# Nanobody design against holo-[acyl-carrier-protein] synthase

The nanobody covered a mostly helical surface of holo-[acyl-carrier-protein] synthase from Limosilactobacillus reuteri. Its CDR3 lay against aromatic and aliphatic side chains bordered by histidines, while CDR2 and part of the framework met more polar ground. All structures and outcomes here came from computation, with nothing measured in an assay.

Target sequence: MIKGIGIDITEIERVKKAATAHSQFIQHVLTPTELEQYSQFSGQRSVEYLAGRWSLKESFAKAYGTGIGANLGFHDIEIIDNQYGAPIVTKSPYNGNAHASVSHTATLVMTEVILESENK

Starting nanobody: EVQLVESGGGLVQAGGSLRLSCAASGFTVGKVEMDWYRQAPGKQRVVVASITSTGNANYSNSVKGRFTISRDNAKNTVYLQMNSLKPEDTAVYYCAANRLRTILDFYEYWGQGTQVTVSS

Computed backbone of the complex, before any changes:
């Protein structure tokens, strides 16, 4: 049973500008484990990773129904690429199955999160 | 006025333990994310542990299993229990409070830092 769906479209340049303007922005968006993945990238790929994680966490918050705020922060959600580059939700407050997907152009990232009840 | 005051730093032998405290005033620690950062000489300040407003803890791989972040809402205080200390843990440790809700709604407050020195 699907309990929530969230989508997000984010301009990659907006995230890049925020990361440049605020020295700790990246560390506040990414969990320490995500930061380790992030550190393995450079150039455009690192910006895409960061914008992807921002957008995935926005999509998660929409699917969860709370938005980002006092009851759901960026560090409450952890999403790690598996060996094939697919985003896997490894930590979240949702007690069920969470599915994530990312796509991007040169300038935009689009993400989707689907929350399912029941572990089947 | 927001204040964060760290204490508990000092000199310790490798393998030893320290407990850092961060006493907060001007806000409630349970309503925001609280972080411990460290800055080694000549290095950038990096997050080592966080505890979200919902109580979820995150750790960098370099400290996972050795450090524990906790909070006491009644005392409005955050702790970092540091066990099995290594010389590479030598740094100034900072307590931080932060709020990130949107790219335009990002605030952070810092303590003055406390020195931890781990001798071989």
């Amino acid at each position: 049973m699907i309990k929530g769906i969230g989508i997000d479209i984010t301009e990659i340049e907006r995230v890049k500008k925020a990361a440049t303007a605020h020295s700790q922005f990246i560390q506040h968006v990414l969990t320490p484990t995500e930061l380790e993945q992030y550190s393995q990238f450079s150039g455009q790929r690192s910006v895409e990773y960061l914008a992807g994680r921002w957008s995935l966490k926005e999509s998660f918050a929409k699917a969860y129904g709370t938005g980002i705020g006092a009851n759901l922060g960026f560090h409450d959600i952890e999403i790690i690429d598996n060996q094939y580059g697919a985003p896997i939700v490894t930590k979240s407050p949702y007690n069920g199955n969470a599915h994530a997907s990312v796509s991007h152009t040169a300038t935009l990232v689009m993400t989707e999160v689907i929350l399912e009840s029941e572990n089947k | 006025e927001v204040q964060l005051v760290e204490s508990g730093g000092g000199l310790v032998q490798a393998g030893g333990s320290l407990r850092l405290s961060c006493a907060a005033s001007g806000f409630t620690v349970g309503k925001v994310e609280m972080d411990w950062y460290r800055q080694a000489p000549g290095k950038q300040r990096v997050v080592v542990a966080s505890i979200t407003s919902t109580g979820n803890a995150n750790y960098s791989n370099s400290v996972k299993g050795r450090f524990t972040i906790s909070r006491d809402n009644a005392k409005n205080t955050v702790y970092l229990q540091m066990n099995s200390l290594k010389p590479e843990d030598t740094a100034v440790y900072y307590c931080a409070a932060n709020r990130l809700r949107t790219i335009l709604d990002f605030y952070e407050y810092w303590g003055q830092g406390t020195q931890v020195t781990v001798s071989s």

Numbering runs sequentially along each chain rather than following an antibody scheme. Target residues are labelled as such, and all others belong to the binder. Each design was built on the current lead, the best sequence up to that point, and compared with it.

## Design 1: N58->D + I103->W

N58 in CDR2 touched target P32 and hydrogen-bonded to target K91 and the backbone of target H75. I103 in CDR3 rested against target R14, V15 and W54. The variant was dropped, as it was predicted to bind far worse. No reliable complex emerged, so neither the added charge nor the added bulk could be singled out.

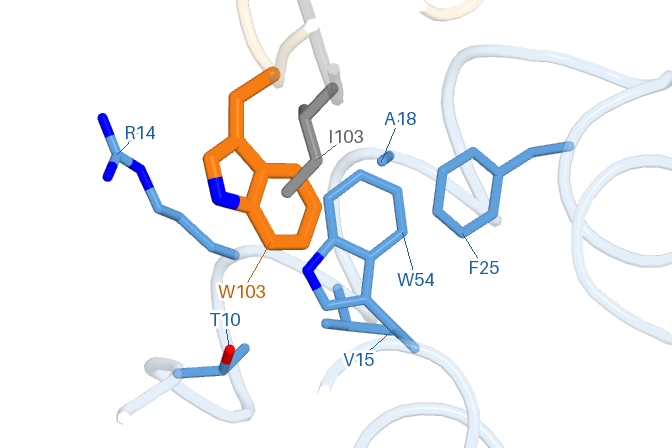
I103->W beside target R14, V15, F25 and W54, with the old side chain gray, the new one orange and target residues blue. Here and below, any dashes link polar atoms that lie close in one sampled model; the discussion ignores those that don't recur across predictions.

## Design 2: N58->P + Y59->F

N58 bridged target H75 and K91, while its CDR2 neighbor Y59 grazed target P32. The binder bearing both mutations was predicted to stick less well than the current lead. F59 remained peripheral, but P58 made no hydrogen bonds, and the A57 backbone lost its bond to target K91. Disruption of this polar network was the likely cost.

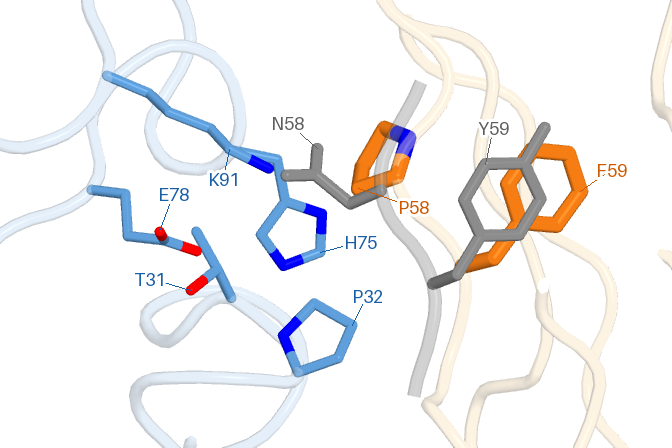
N58->P + Y59->F near target P32, H75 and K91.

## Design 3: T52->Y + N58->D

T52 in CDR2 lay against target H75 and hydrogen-bonded to target D76, close to the N58 network. The predicted outcome was a large loss of affinity. The binder could not be placed with confidence. Sharing D58 with design 1 made that residue a suspect, though tyrosine may also have crowded the site.

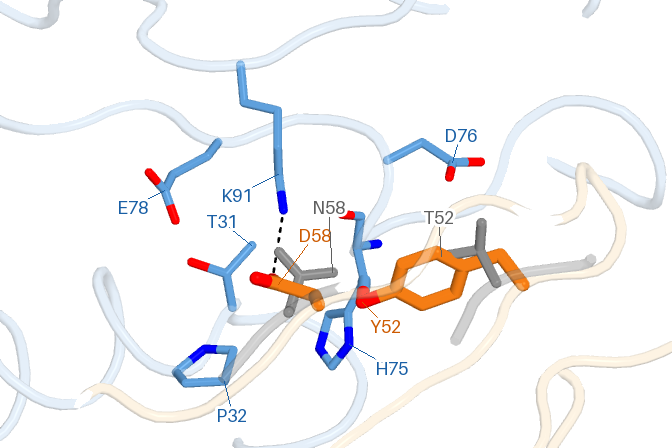
T52->Y + N58->D near target P32, H75, D76 and K91.

## Design 4: T102->S + E108->D

In CDR3, T102 brushed target W54, and E108 touched target Q24 and hydrogen-bonded to target H28. Modelled binding strength stayed about the same, and the starting sequence remained the lead. D108 kept the hydrogen bond, although N98 lost its own to that histidine, and both D108 and Y37 lost contact with target Q24. Those interactions appeared dispensable here.

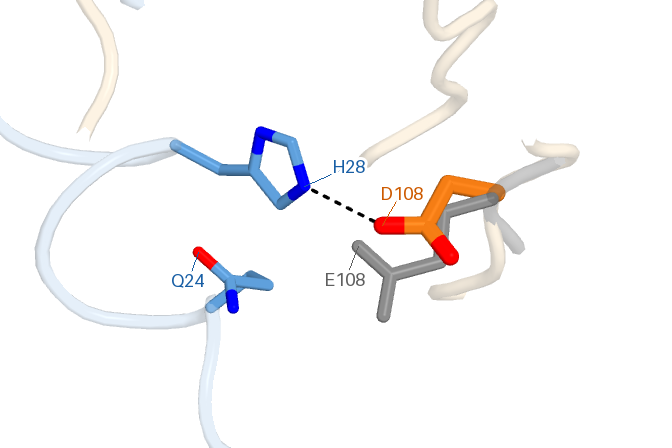
E108->D beside target Q24 and H28.

## Design 5: T54->L + N56->T + I103->L

In CDR2, T54 touched target N71 and hydrogen-bonded to target D76, which N56 scarcely reached. I103 contacted target R14, V15 and W54. This variant was predicted to bind better and became the current lead. T56 took over the hydrogen bond, L54 spread across target N71, D76 and P93, and L103 added target F25. Wider nonpolar contact with the polar link preserved may explain the joint gain.

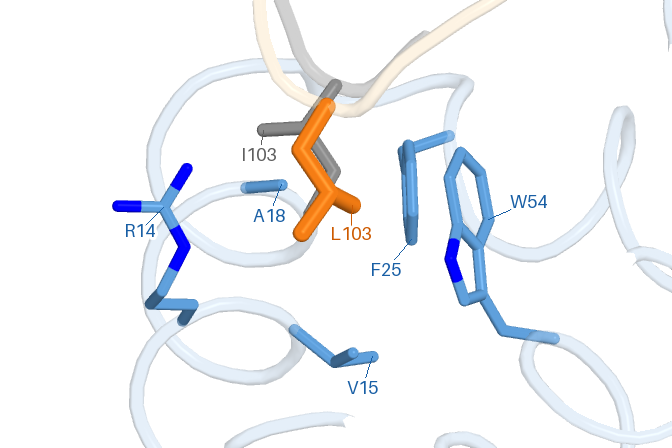
I103->L among target R14, V15, F25 and W54.

## Design 6: S50->L + L54->W + R101->Q + E108->Y

In CDR2, S50 grazed target H75 and L54 covered target N71, D76 and P93. In CDR3, R101 met target G69 and E108 met target Q24. The resulting binder was expected to stick far less well than the current lead. L50 gained packing against target P32 and H75, but Q101 made no stable contact, and framework R45 and V47 lost their backbone bonds to target Q27. The larger side chains may have displaced the framework.

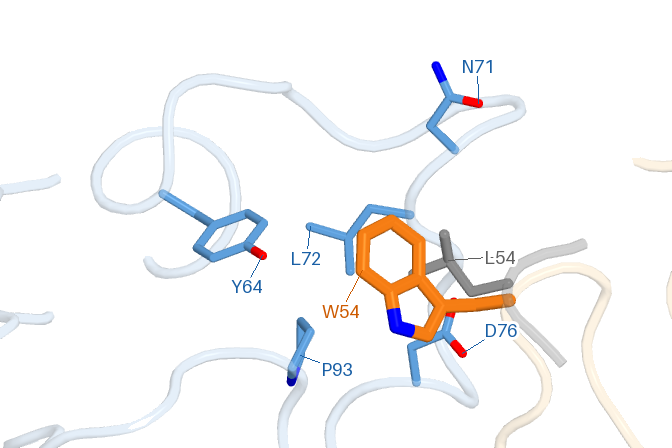
L54->W near target N71, D76 and P93.

## Design 7: E33->R + N98->V

E33 in CDR1 hydrogen-bonded to target H75, and N98 in CDR3 leaned on target H28. The prediction was a gain of affinity, and both mutations were carried forward. R33 spanned the two histidines, bonding to the backbone and side chain of target H28, against which V98 still packed. Arginine's reach plausibly helped, although its effect was not separated from valine's.

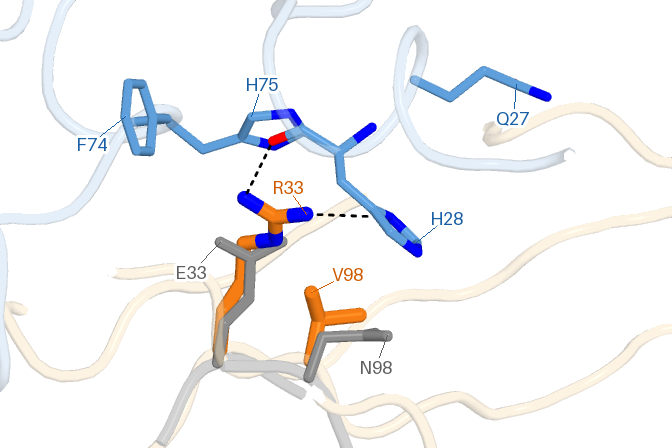
E33->R + N98->V near target H28 and H75.

## Design 8: R33->H + L54->M + F106->S

R33 linked target H28 and H75, L54 covered target N71, D76 and P93, and F106 in CDR3 lay against target H22, F25 and H28. Computed binding strength shrank sharply. H33 reached only target H75, S106 offered just a hydrogen bond to target H22, and L100 and R101 also lost contacts. Since M54 kept leucine's partners, the shortened side chains at 33 and 106 seemed the likelier cause.

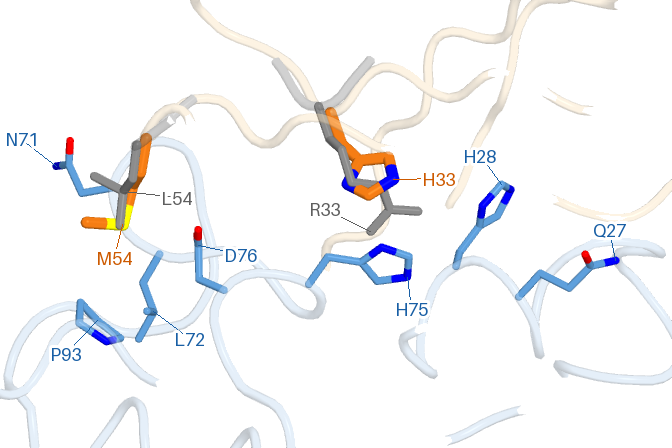
R33->H + L54->M near target H28, N71, H75 and D76.

## Design 9: R33->F + V98->I + L100->D + F106->W

All four original residues touched target H28, and L100 in CDR3 also nestled among target V29, W54 and F74. The variant was discarded, with far weaker predicted binding. There was no trustworthy structure to inspect, but burying a carboxylate in that hydrophobic pocket would probably be costly.

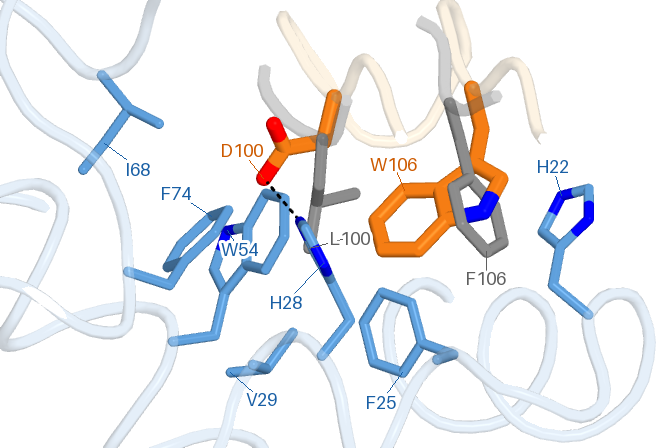
L100->D + F106->W near target F25, H28, W54 and F74.

## Design 10: L54->I + Y59->R + L100->T + L103->F

L54 met target N71, D76 and P93, and Y59 skimmed target P32 and T33. L100 filled its pocket, while L103 touched target R14, F25 and W54. The binder carrying these mutations was predicted to hold far more weakly than the current lead. I54 kept its contacts and the R59 backbone bonded to target T33, but T100 only grazed target F74, and F103 shifted to target W54 and E58. Lost packing in the pocket probably contributed.

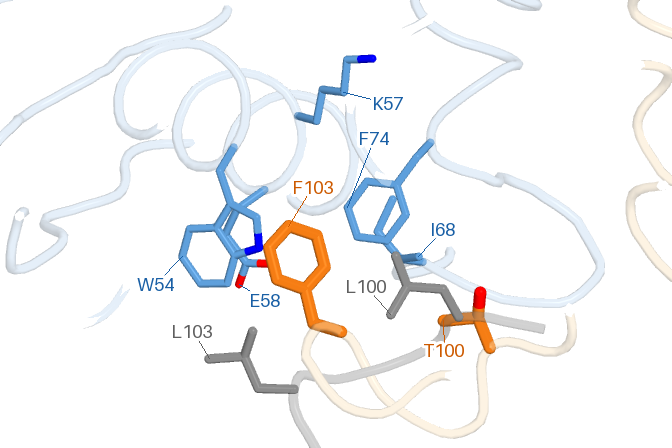
L100->T + L103->F near target W54, E58 and F74, with the old binder laid onto the new pose.

## Design 11: V98->T + R101->W + L103->Y

Within CDR3, V98 touched target H28, R101 touched target G69, and L103 met target R14, F25 and W54. The computed outcome was a large loss of affinity. Yet T98 added a hydrogen bond to target H28, W101 reached target A70, and Y103 reached target A18. The contacts did not explain the loss.

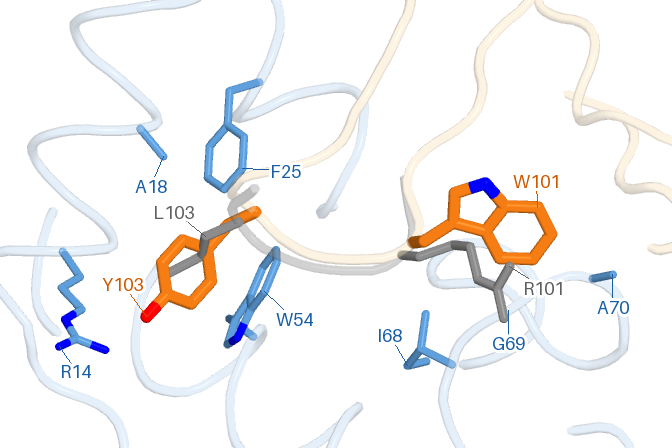
R101->W + L103->Y near target A18, F25, W54, G69 and A70.

## Design 12: S53->T + L54->V + A57->L + F106->D

In CDR2, S53 bonded to the backbone of target A70, L54 covered target N71, D76 and P93, and the A57 backbone bonded to target K91. F106 lay against target H22, F25 and H28. Predicted binding strength grew, and all four mutations entered the current lead.

T53 and L57 preserved their bonds, while V54 retained only target N71. D106 left target F25 and hydrogen-bonded to target H28, whose side chain lost its bonds to R33 and Y37. R33 gained a bond to target H75, and L103 reached target A18. The rearranged histidine network may have helped, but no mutation was isolated.

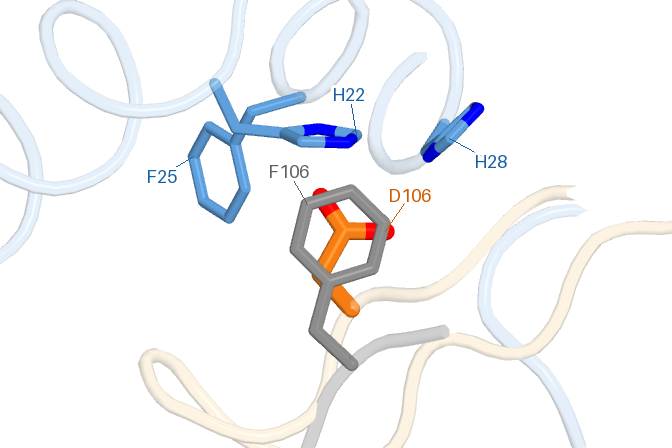
F106->D beside target H22, F25 and H28.

## Design 13: R33->E + V98->N

R33 bonded to target H75 and the backbone of target H28, a residue V98 also touched. This variant, which restored both starting residues, was predicted to bind far worse and was dropped. Its placement was uncertain. The result agreed with design 7, and E33 may have been especially unwelcome with acidic D106 now in the same region.

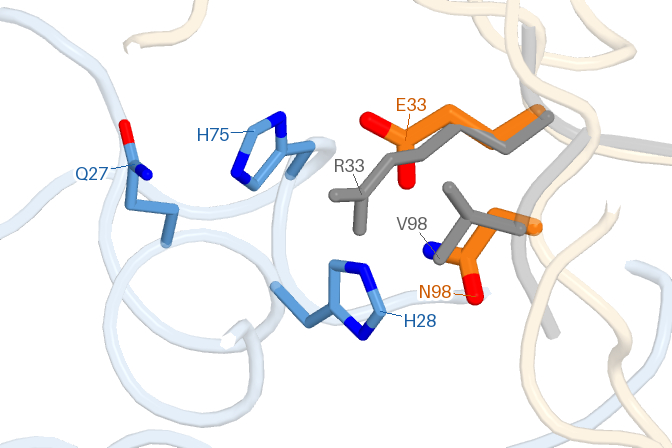
R33->E + V98->N near target Q27, H28 and H75, with the variant laid onto the earlier design's pose.

## Design 14: N58->L + Y59->W + L100->S + Y107->F

N58 bonded to target H75 and K91, and L100 occupied the hydrophobic pocket. Y59 skimmed target P32 and T33, and Y107 in CDR3 brushed target H28. The mutated binder was expected to stick much less well than the current lead. No dependable pose was found. Removing both a hydrogen-bonding amide and a pocket-filling leucine offered a plausible explanation.

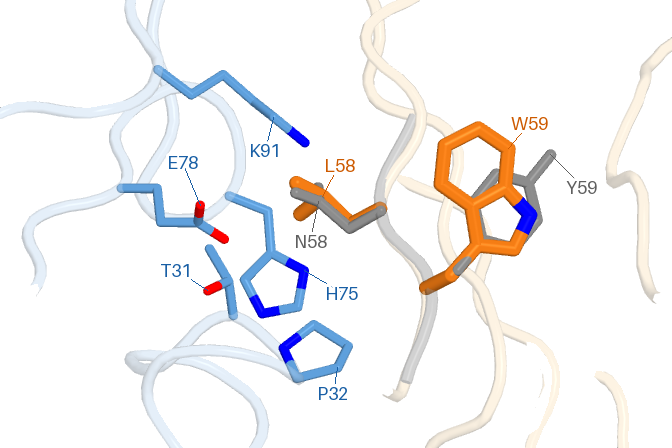
N58->L + Y59->W near target P32, H75 and K91, with the variant laid onto the earlier design's pose.

## Design 15: S50->T + T53->R + L103->V + E108->R

S50, T53 and E108 hydrogen-bonded to target H75, A70 and H22, respectively, and L103 covered target R14, V15, A18, F25 and W54. The prediction was a steep loss of affinity. T50 kept its bond, R53 lost its own, and R108 had no lasting partner. V103 scarcely reached target W54, and L100 withdrew from target F25, V29 and W54, suggesting that CDR3 had loosened from the hydrophobic patch.

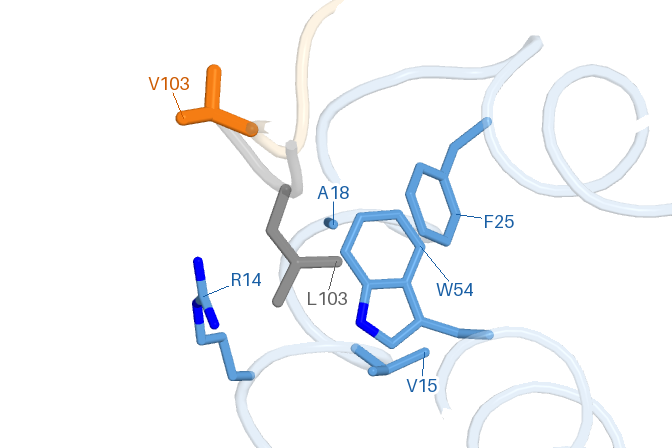
L103->V among target R14, V15, A18, F25 and W54.

## Design 16: R33->Q + V54->T + D106->F

R33 spanned target H28 and H75, V54 touched target N71, and D106 bonded to target H28. Modelled binding strength shrank, leaving the current lead in place. T54 regained its bond to target D76 and F106 its contact with target F25, but Q33 reached only target H75. Losing the bonds from positions 33 and 106 to target H28 may have outweighed these gains, even though Y37 bonded to that histidine again.

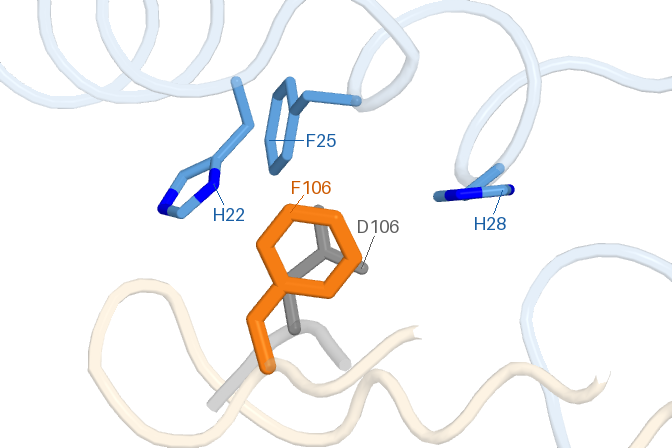
D106->F beside target H22, F25 and H28.

## What the predictions favored

Design 12 was the overall best, with far better predicted binding than the start. It carried E33->R + S53->T + T54->V + N56->T + A57->L + N98->V + I103->L + F106->D.

Final sequence: EVQLVESGGGLVQAGGSLRLSCAASGFTVGKVRMDWYRQAPGKQRVVVASITTVGTLNYSNSVKGRFTISRDNAKNTVYLQMNSLKPEDTAVYYCAAVRLRTLLDDYEYWGQGTQVTVSS

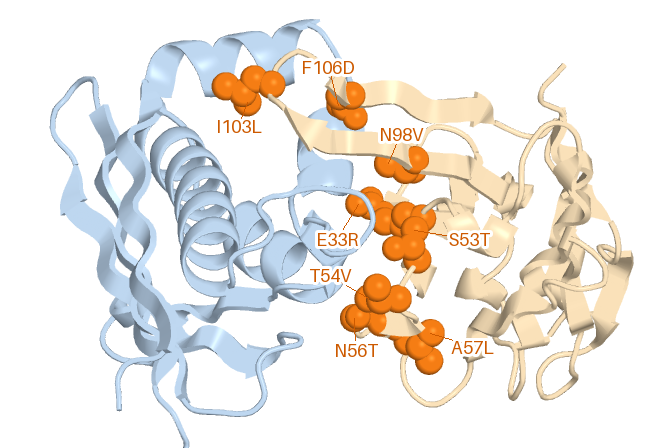
The whole final complex, with the target pale blue, the binder pale orange and side chains that differ from the start as orange spheres.

Because mutations always came in groups, preferences at single positions remained inferences. In CDR3, the predictions favored leucines at 100 and 103 against the hydrophobic patch around target F25 and W54. Around target H28 and H75, they favored a long hydrogen-bond donor, R33, together with a small nonpolar V98 and an acceptor, D106. In CDR2, they favored compact polar side chains: T52 and T56 for target D76, and N58 for target H75 and K91. The framework backbone at R45 and V47 held target Q27.

The changes to avoid, as far as these predictions went, were polar residues at 100, aromatics or the shorter valine at 103, replacement of R33 or N58, and added bulk that might lift the framework away from target Q27.